User: The target is an HxlR family transcriptional regulator: MRDCPVMATIEVIGGKWKPRILWRLRDGPATFGDLRRYVGVSEKVLSENLAALQRDGIVSRQPQKEGEIVYVEYGYTAYGRSLVPVLDAMGDWGMGHAERQSDRSNSELKSEGCAG

The starting minibinder is: PSRAELLRGYRLYRRALERGDEEAREELRYYFYSLLAAEMVENGEEPEDEDDEDFTDEEILAWYERRLQ

Structure prediction before any mutation:
């Protein structure tokens, strides 16, 4: 992995759900419920993906309490924020690619949003 | 996760179930899953199977109880 720096990045942010989670967190911290609704995946799958991002030091868990209500917010760590320009570049490229595919095939393509 | 987080989550979840408070139950399931994720991080665990069904109420209570005894 250290021999291919792009693969080092993919090992952290790759997969079906991690890019979508990280994309949402660009807009600020989100609760577990917010992420579940945005990503559209089961609670268990989301929990597993969040654990992986936490293990890699990208996302942090921030327990919160409002009166009797407890909940958790997730957000980028200081280190994890270094991925934001990478995600921005990926998003920019992806939108351009989607437009190119739409022009060539006249197919339905979504030009933004990584949520399923 | 800390023992304080486990105890708080457990007590609140039990209370929501006893009262039939579905809104609280939903939010406390999310809290439970955040603790589950934190435990995976602490233990260095990898996801095993992504198509498993979500935990039942009884499974969540048992999960807490095993850790709080």

Reply: Every structure and change in binding described here is computed, not measured.

User: Binder Tyr31 lies against target Val70, Tyr71 and Val72, and binder Tyr33 against target Phe32, Glu43, Lys44 and Ser47. If a binder with p.Tyr31Asp and p.Tyr33Trp were built, would it beat the starting design?

Reply: Probably not; they are predicted to be about even. The mutant cannot be placed reliably on the target, so contacts don't explain the tie. The starting design remains the template, the best so far.

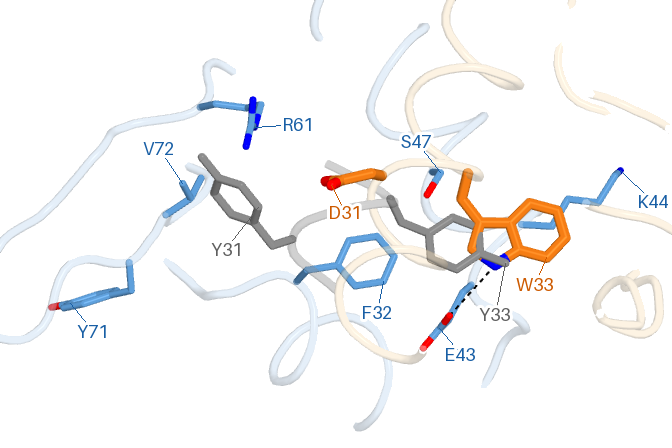
p.Tyr31Asp and p.Tyr33Trp near target Phe32, Ser47 and Val72, with old side chains gray, new ones orange and target residues blue. Here and below, any dashes link polar atoms that lie close in one sampled model; the discussion ignores those that don't recur across predictions.

User: Binder Arg8, in helix 1, rests on target Val70 near Lys65, while binder loop residue Glu50 grazes target Val45 and Glu48. Do p.Arg8Glu and p.Glu50Asp impair binding?

Reply: No, predicted binding improves, and this becomes the template. Glu8 forms a salt bridge with target Lys65, while Asp50 has no lasting contact. Turning repulsion into attraction plausibly helps, though the mutations are not tested separately.

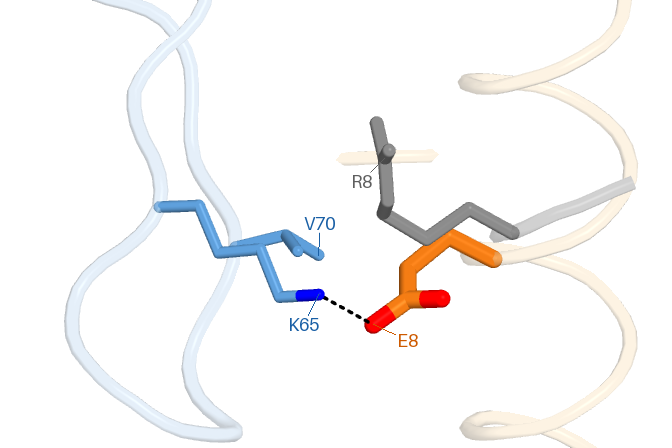
p.Arg8Glu beside target Lys65 and Val70.

User: Binder Glu8 now pairs with target Lys65, and binder Leu36, in helix 2, skims target Ser47. Tell me whether p.Glu8Arg with p.Leu36Arg gains or loses affinity.

Reply: Neither; modelled affinity is about unchanged, and the template stays. Arg8 returns to target Val70. Arg36 hydrogen-bonds to target Ser47 and pairs with target Glu48, though close to the target's positive Lys44. These gains may offset the lost bridge.

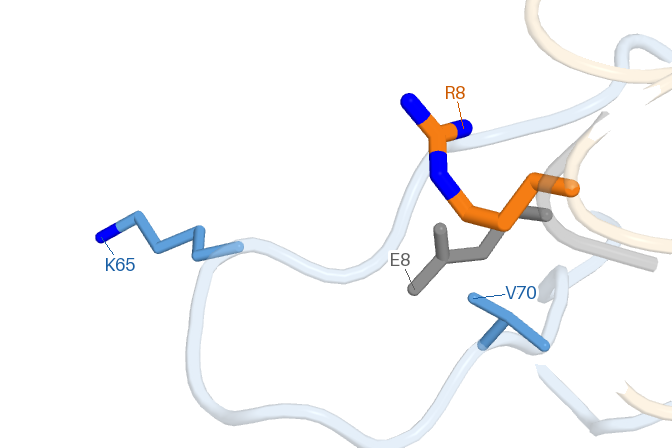
p.Glu8Arg beside target Lys65 and Val70.

User: Suppose p.Glu8Val replaces that bridging glutamate, and p.Asp52Tyr a loop residue brushing target Ser42, Lys44 and Val45. Would this beat the template?

Reply: Probably not; it is expected to fall short. No dependable pose emerges, but valine cannot form a salt bridge, which may contribute.

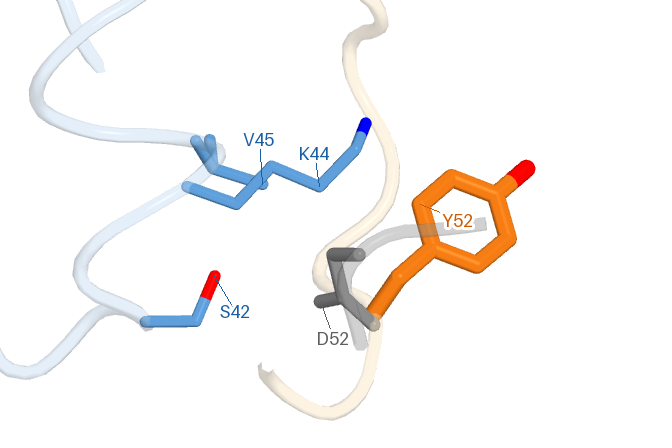
p.Asp52Tyr near target Ser42, Lys44 and Val45.

User: Binder Tyr30 sits against target Phe32, Gly33, Arg36 and Glu43. Does p.Tyr30Phe, with p.Asp52Thr at that lightly touching loop position, impair binding?

Reply: No, predicted binding is left intact, and the template is kept. Phe30 meets the same partners, suggesting that the ring matters more than its hydroxyl. Thr52 leans on target Lys44, which loses a backbone hydrogen bond with binder Asp51.

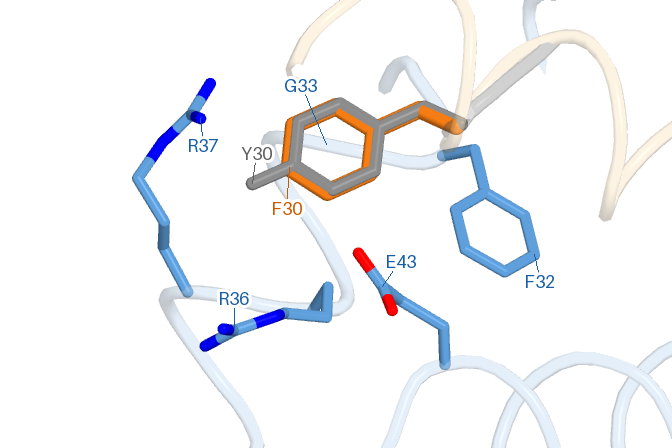
p.Tyr30Phe among target Phe32, Gly33, Arg36 and Glu43.

User: Binder Tyr31 covers the target strand from Val70 to Val72, and binder Pro47 touches target Glu48. Do p.Tyr31Met and p.Pro47Leu raise or lower affinity?

Reply: They lower computed affinity, and the pose is uncertain. Losing the ring or the loop's rigid proline could matter, but the earlier tie with Asp31 cautions against blaming the ring alone.

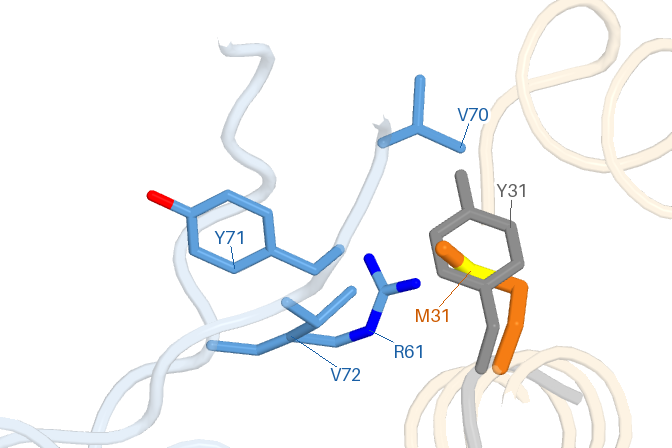
p.Tyr31Met near target Val70, Tyr71 and Val72.

User: Binder Leu35 just reaches target Arg61, and binder Glu46 forms a salt bridge with target Arg55. Would a mutant with p.Leu35Tyr and p.Glu46Ile outdo the template?

Reply: Probably not; it is predicted to bind less well. Its placement is unclear, though isoleucine gives up the charge suited to target Arg55, and tyrosine may be harder to accommodate.

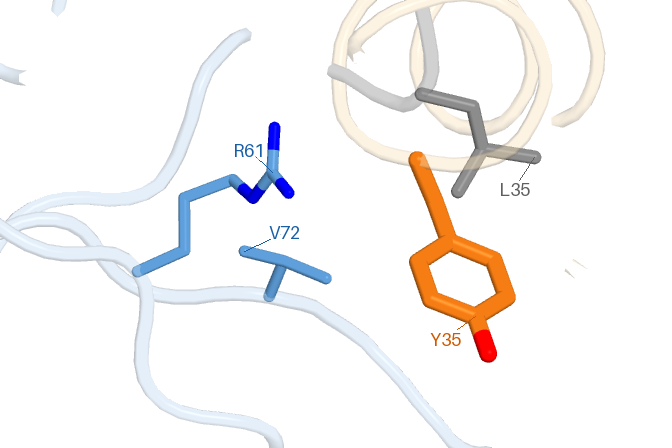
p.Leu35Tyr near target Arg61 and Val72.

User: Binder Ala37 nestles against Ser47 and Ala51 on a target helix. Binder Asp54 hydrogen-bonds to the backbone of target Lys44, near target Glu43. Do p.Ala37His and p.Asp54Tyr impair binding?

Reply: Yes, predicted binding is greatly impaired. There is no trustworthy pose, but histidine may be too large where alanine meets the helix. The loop mutation could also contribute.

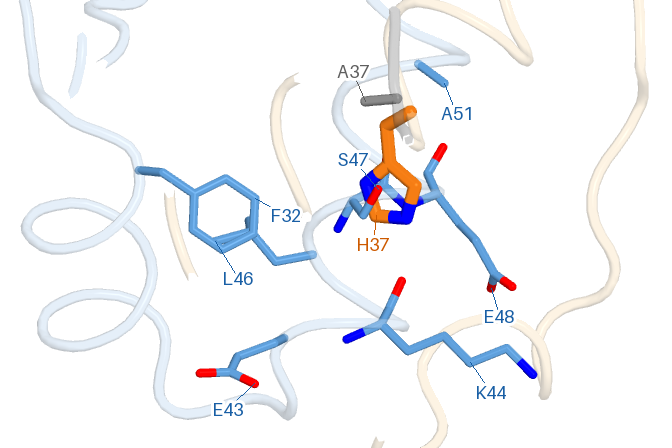
p.Ala37His laid onto the template's pose, near target Ser47, Glu48 and Ala51.

User: Binder Ala38 contacts target Arg61, while binder Asp50 has no regular partner. Tell me whether p.Ala38Gln with p.Asp50Glu gains or loses affinity.

Reply: Neither, by prediction, so the template stands. Gln38 keeps that contact and adds a hydrogen bond to target Gln54, while Glu50 stays unengaged. The new bond may do little more than replace one with water.

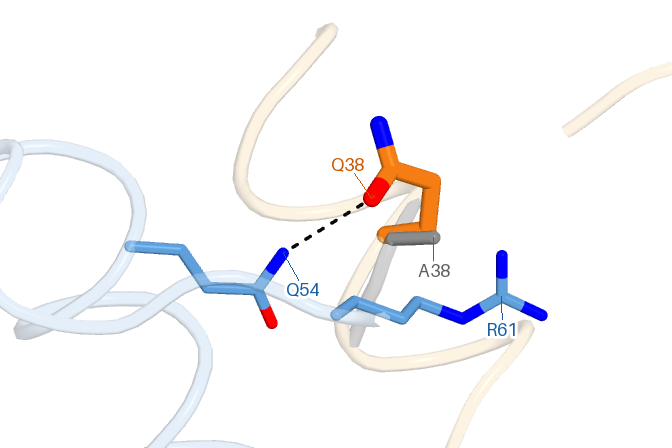
p.Ala38Gln beside target Gln54 and Arg61.

User: Binder Glu8 pairs with target Lys65, and binder Tyr33 spans target Phe32, Glu43, Lys44 and Ser47. Would p.Glu8Arg with p.Tyr33Asn beat the template?

Reply: Probably not; modelled binding is weaker, with no reliable pose. Arginine restores a like charge near target Lys65, and asparagine offers less packing surface than a ring, so either could hurt.

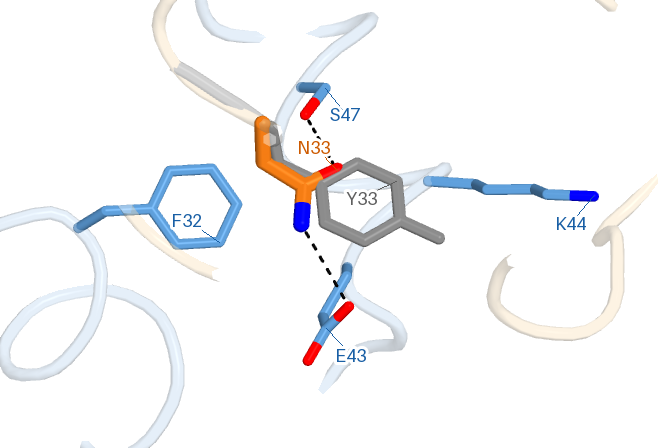
p.Tyr33Asn among target Phe32, Glu43, Lys44 and Ser47.

User: Binder Glu5 bridges to target Arg61 and touches target Pro63, and binder Met40 lies over target Glu48 and Ala51. Do p.Glu5Leu and p.Met40Arg weaken binding?

Reply: Yes, the predicted loss is large. The pose is unresolved, but leucine cannot keep the salt bridge, and arginine may fit poorly against target Ala51.

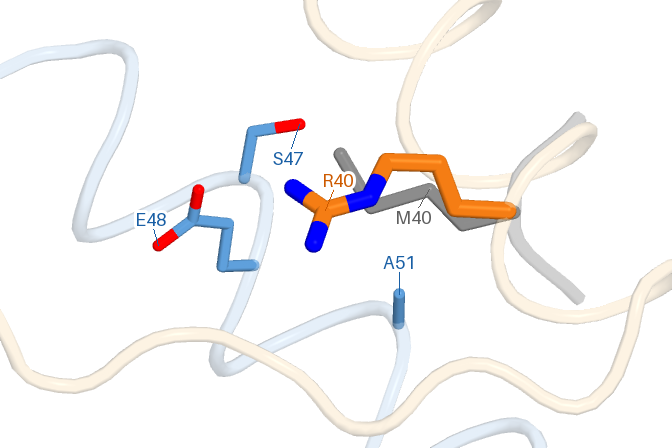
p.Met40Arg laid onto the template's pose, near target Ser47, Glu48 and Ala51.

User: Binder Val41 meets target Ala51 and Gln54, while binder Asp49 has no stable contact. Does affinity rise or fall with p.Val41Ala and p.Asp49Asn?

Reply: Predicted affinity rises sharply, making this the template. Ala41 keeps both partners and also reaches target Arg55. Binder Met40 gains contact with target Ser47 and a backbone hydrogen bond to target Arg55, although binder Arg29 loses its bridge to target Glu43. The smaller side chain may let the helices settle closer. Asn49 only grazes target Lys44, but removing a charge from this acidic loop could help too.

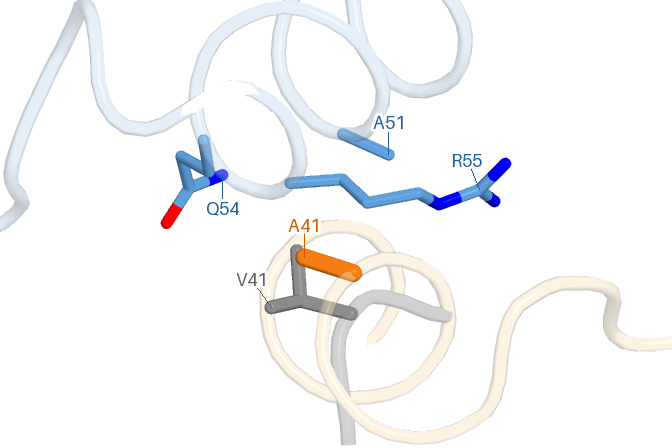
p.Val41Ala beside target Ala51, Gln54 and Arg55.

User: Binder Glu8 still pairs with target Lys65, and binder Leu36 skims target Ser47. If built, would a mutant with p.Glu8Leu and p.Leu36Tyr bind better than the template?

Reply: Probably not; it is computed to fall short. Leu8 rests on target Val70, and Tyr36 hardly engages. Binder Arg11 and Arg15 also lose their bridges to target Glu68, suggesting that nonpolar contact poorly replaces charge pairing along helix 1.

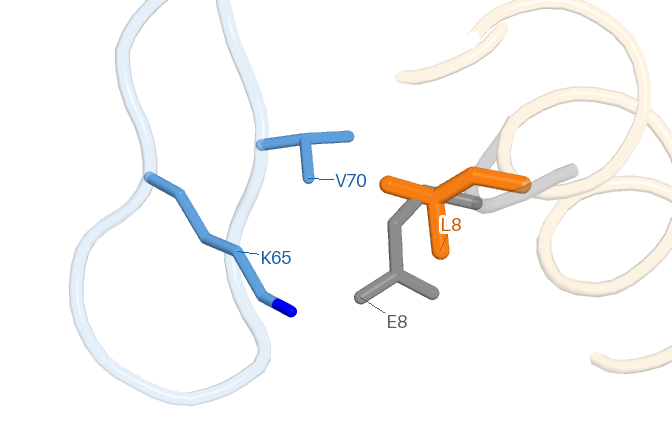
p.Glu8Leu beside target Lys65 and Val70.

User: Binder Tyr33 covers the patch around target Phe32 and Ser47, and binder Ser34 fits against target Val72 and Tyr74. Do p.Tyr33Ser and p.Ser34Tyr impair binding?

Reply: Yes, severely, in the prediction. Without a credible pose the reason is tentative: the pair may remove useful packing at one position while crowding the next.

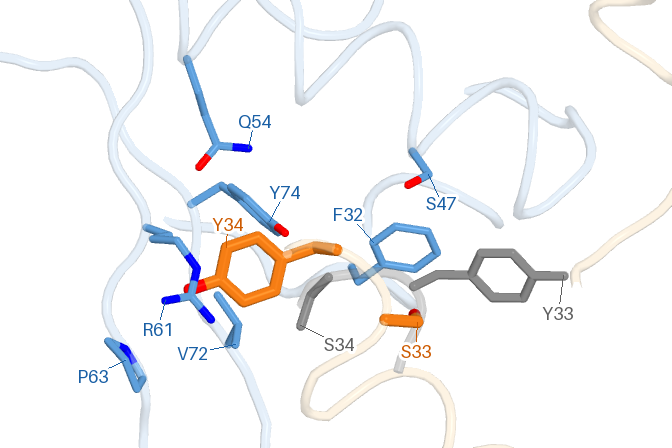
p.Tyr33Ser and p.Ser34Tyr laid onto the template's pose, near target Phe32, Ser47, Val72 and Tyr74.

User: In the binder's loop, Glu53 brushes target Lys44, and Asp54 sits near target Glu43. Tell me whether p.Glu53Gln with p.Asp54Lys gains or loses affinity.

Reply: It gains predicted affinity and becomes the template. Neither new residue holds a steady contact. Binder Ser34 picks up target Phe32, while binder Tyr33 and Ala37 lose some contact with the target helix. Less repulsion from target Glu43 is a plausible reason, though the contacts don't settle it.

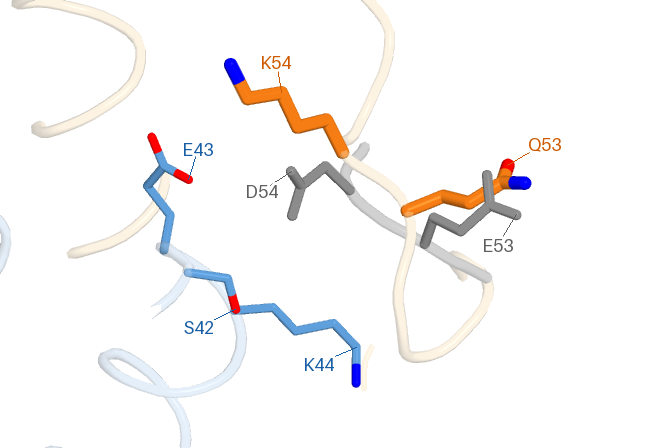
p.Glu53Gln and p.Asp54Lys near target Ser42, Glu43 and Lys44.

User: Binder Glu5 engages target Arg61 and Pro63, while binder Lys54 has no fixed partner. Would p.Glu5Asp with p.Lys54Arg beat the template?

Reply: Probably not; it is predicted to fall far short. Asp5 still bridges to target Arg61, and Arg54 adds a bridge to target Glu43. The shorter acid no longer touches target Pro63, and binder Arg11 loses target Glu68, but the contacts hardly explain so large a drop.

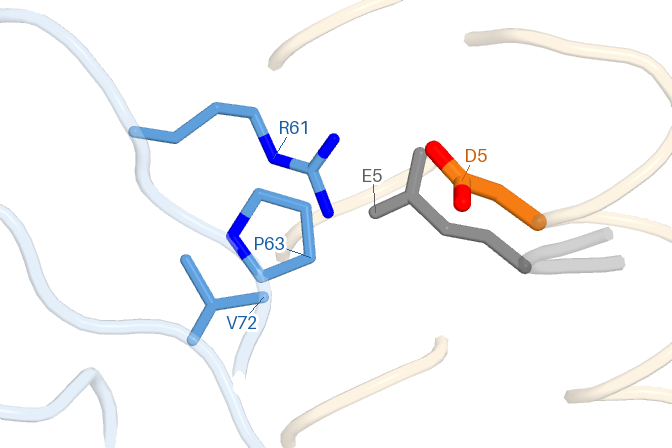
p.Glu5Asp near target Arg61, Pro63 and Val72.

User: Does binding suffer when p.Glu8Leu replaces the partner of target Lys65 and p.Lys54Asp replaces the unengaged loop lysine?

Reply: Yes, modelled binding is impaired. Leu8 trades the salt bridge for contact with target Val70. Asp54 hydrogen-bonds to the backbone of target Lys44 but again sits by the target's negative Glu43. Both mutations probably worsen the charge match.

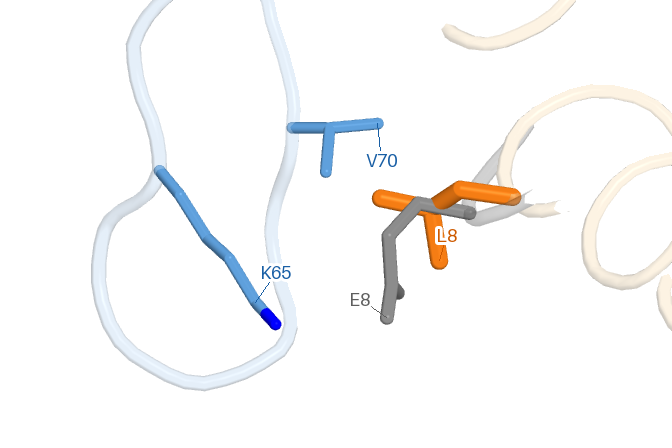
p.Glu8Leu next to target Lys65 and Val70.

User: Binder Pro47 leans on target Lys44, which binder Asp50 only grazes. Do p.Pro47Ala and p.Asp50Glu raise or lower affinity?

Reply: Neither; expected affinity is about the same, and the template stays. Both new residues touch target Lys44 only lightly, and binder Tyr33 loses contact with it. The proline seems dispensable here.

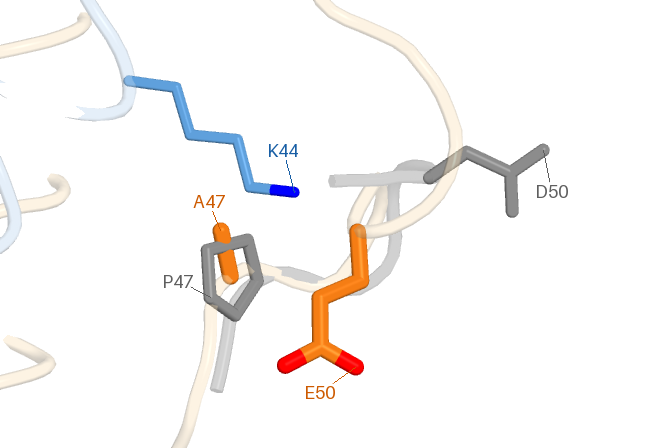
p.Pro47Ala and p.Asp50Glu beside target Lys44.

User: Binder Glu5 contacts target Arg61 and Pro63, and binder Arg15 pairs with target Glu68. Would a mutant with p.Glu5Asp and p.Arg15His surpass the template?

Reply: Probably not; predicted binding is far weaker. Asp5 scarcely reaches target Arg61, and His15 has no lasting contact. Both replacements are shorter and histidine is mostly neutral, which likely loosens helix 1's hold.

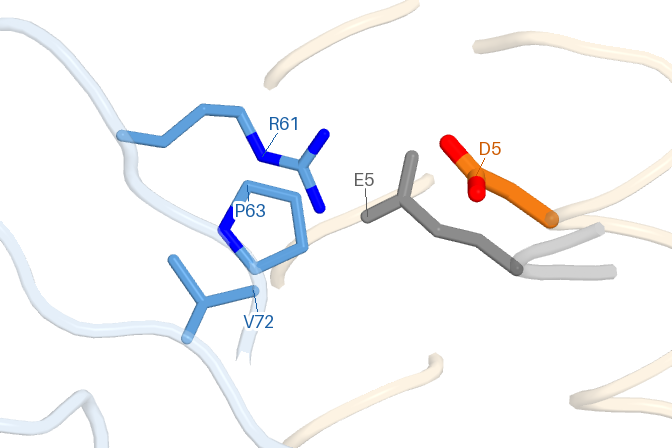
p.Glu5Asp beside target Arg61, Pro63 and Val72.

User: Which design is best overall?

Reply: The one carrying p.Arg8Glu, p.Val41Ala, p.Asp49Asn, p.Glu50Asp, p.Glu53Gln and p.Asp54Lys. It is predicted to bind far better than the start, with a confidently modelled interface.

Its sequence is: PSRAELLEGYRLYRRALERGDEEAREELRYYFYSLLAAEMAENGEEPENDDDQKFTDEEILAWYERRLQ

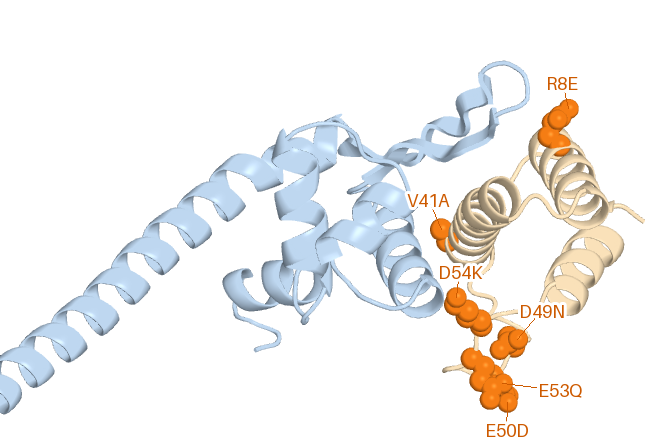
The final complex, with the target pale blue, the binder pale orange and side chains differing from the start as orange spheres.

User: What does this target want from a binder?

Reply: Mutations come in pairs, so individual roles are inferred. On helix 1, the predictions favor long, complementary charged side chains: Glu5 for target Arg61, Glu8 for target Lys65, and Arg11 and Arg15 for target Glu68. Every mutant replacing Glu5 fares far worse, even with aspartate.

On helix 2, they favor aromatic rings at binder positions 30 and 33 around target Phe32. Binder Tyr31 covers the target strand, though the evidence that it is needed is mixed. Small residues suit binder position 34, against target Val72 and Tyr74, and positions 37 and 41, which join binder Met40 along the target helix from Ser47 to Arg55. In the loop, they favor fewer acids, with binder Asn49, Gln53 and Lys54.

The predictions argue against bulk at binder positions 34 and 37, small polar residues at 33, and nonpolar replacements for the bridging glutamates. An extra hydrogen bond or salt bridge is no guarantee of better predicted binding.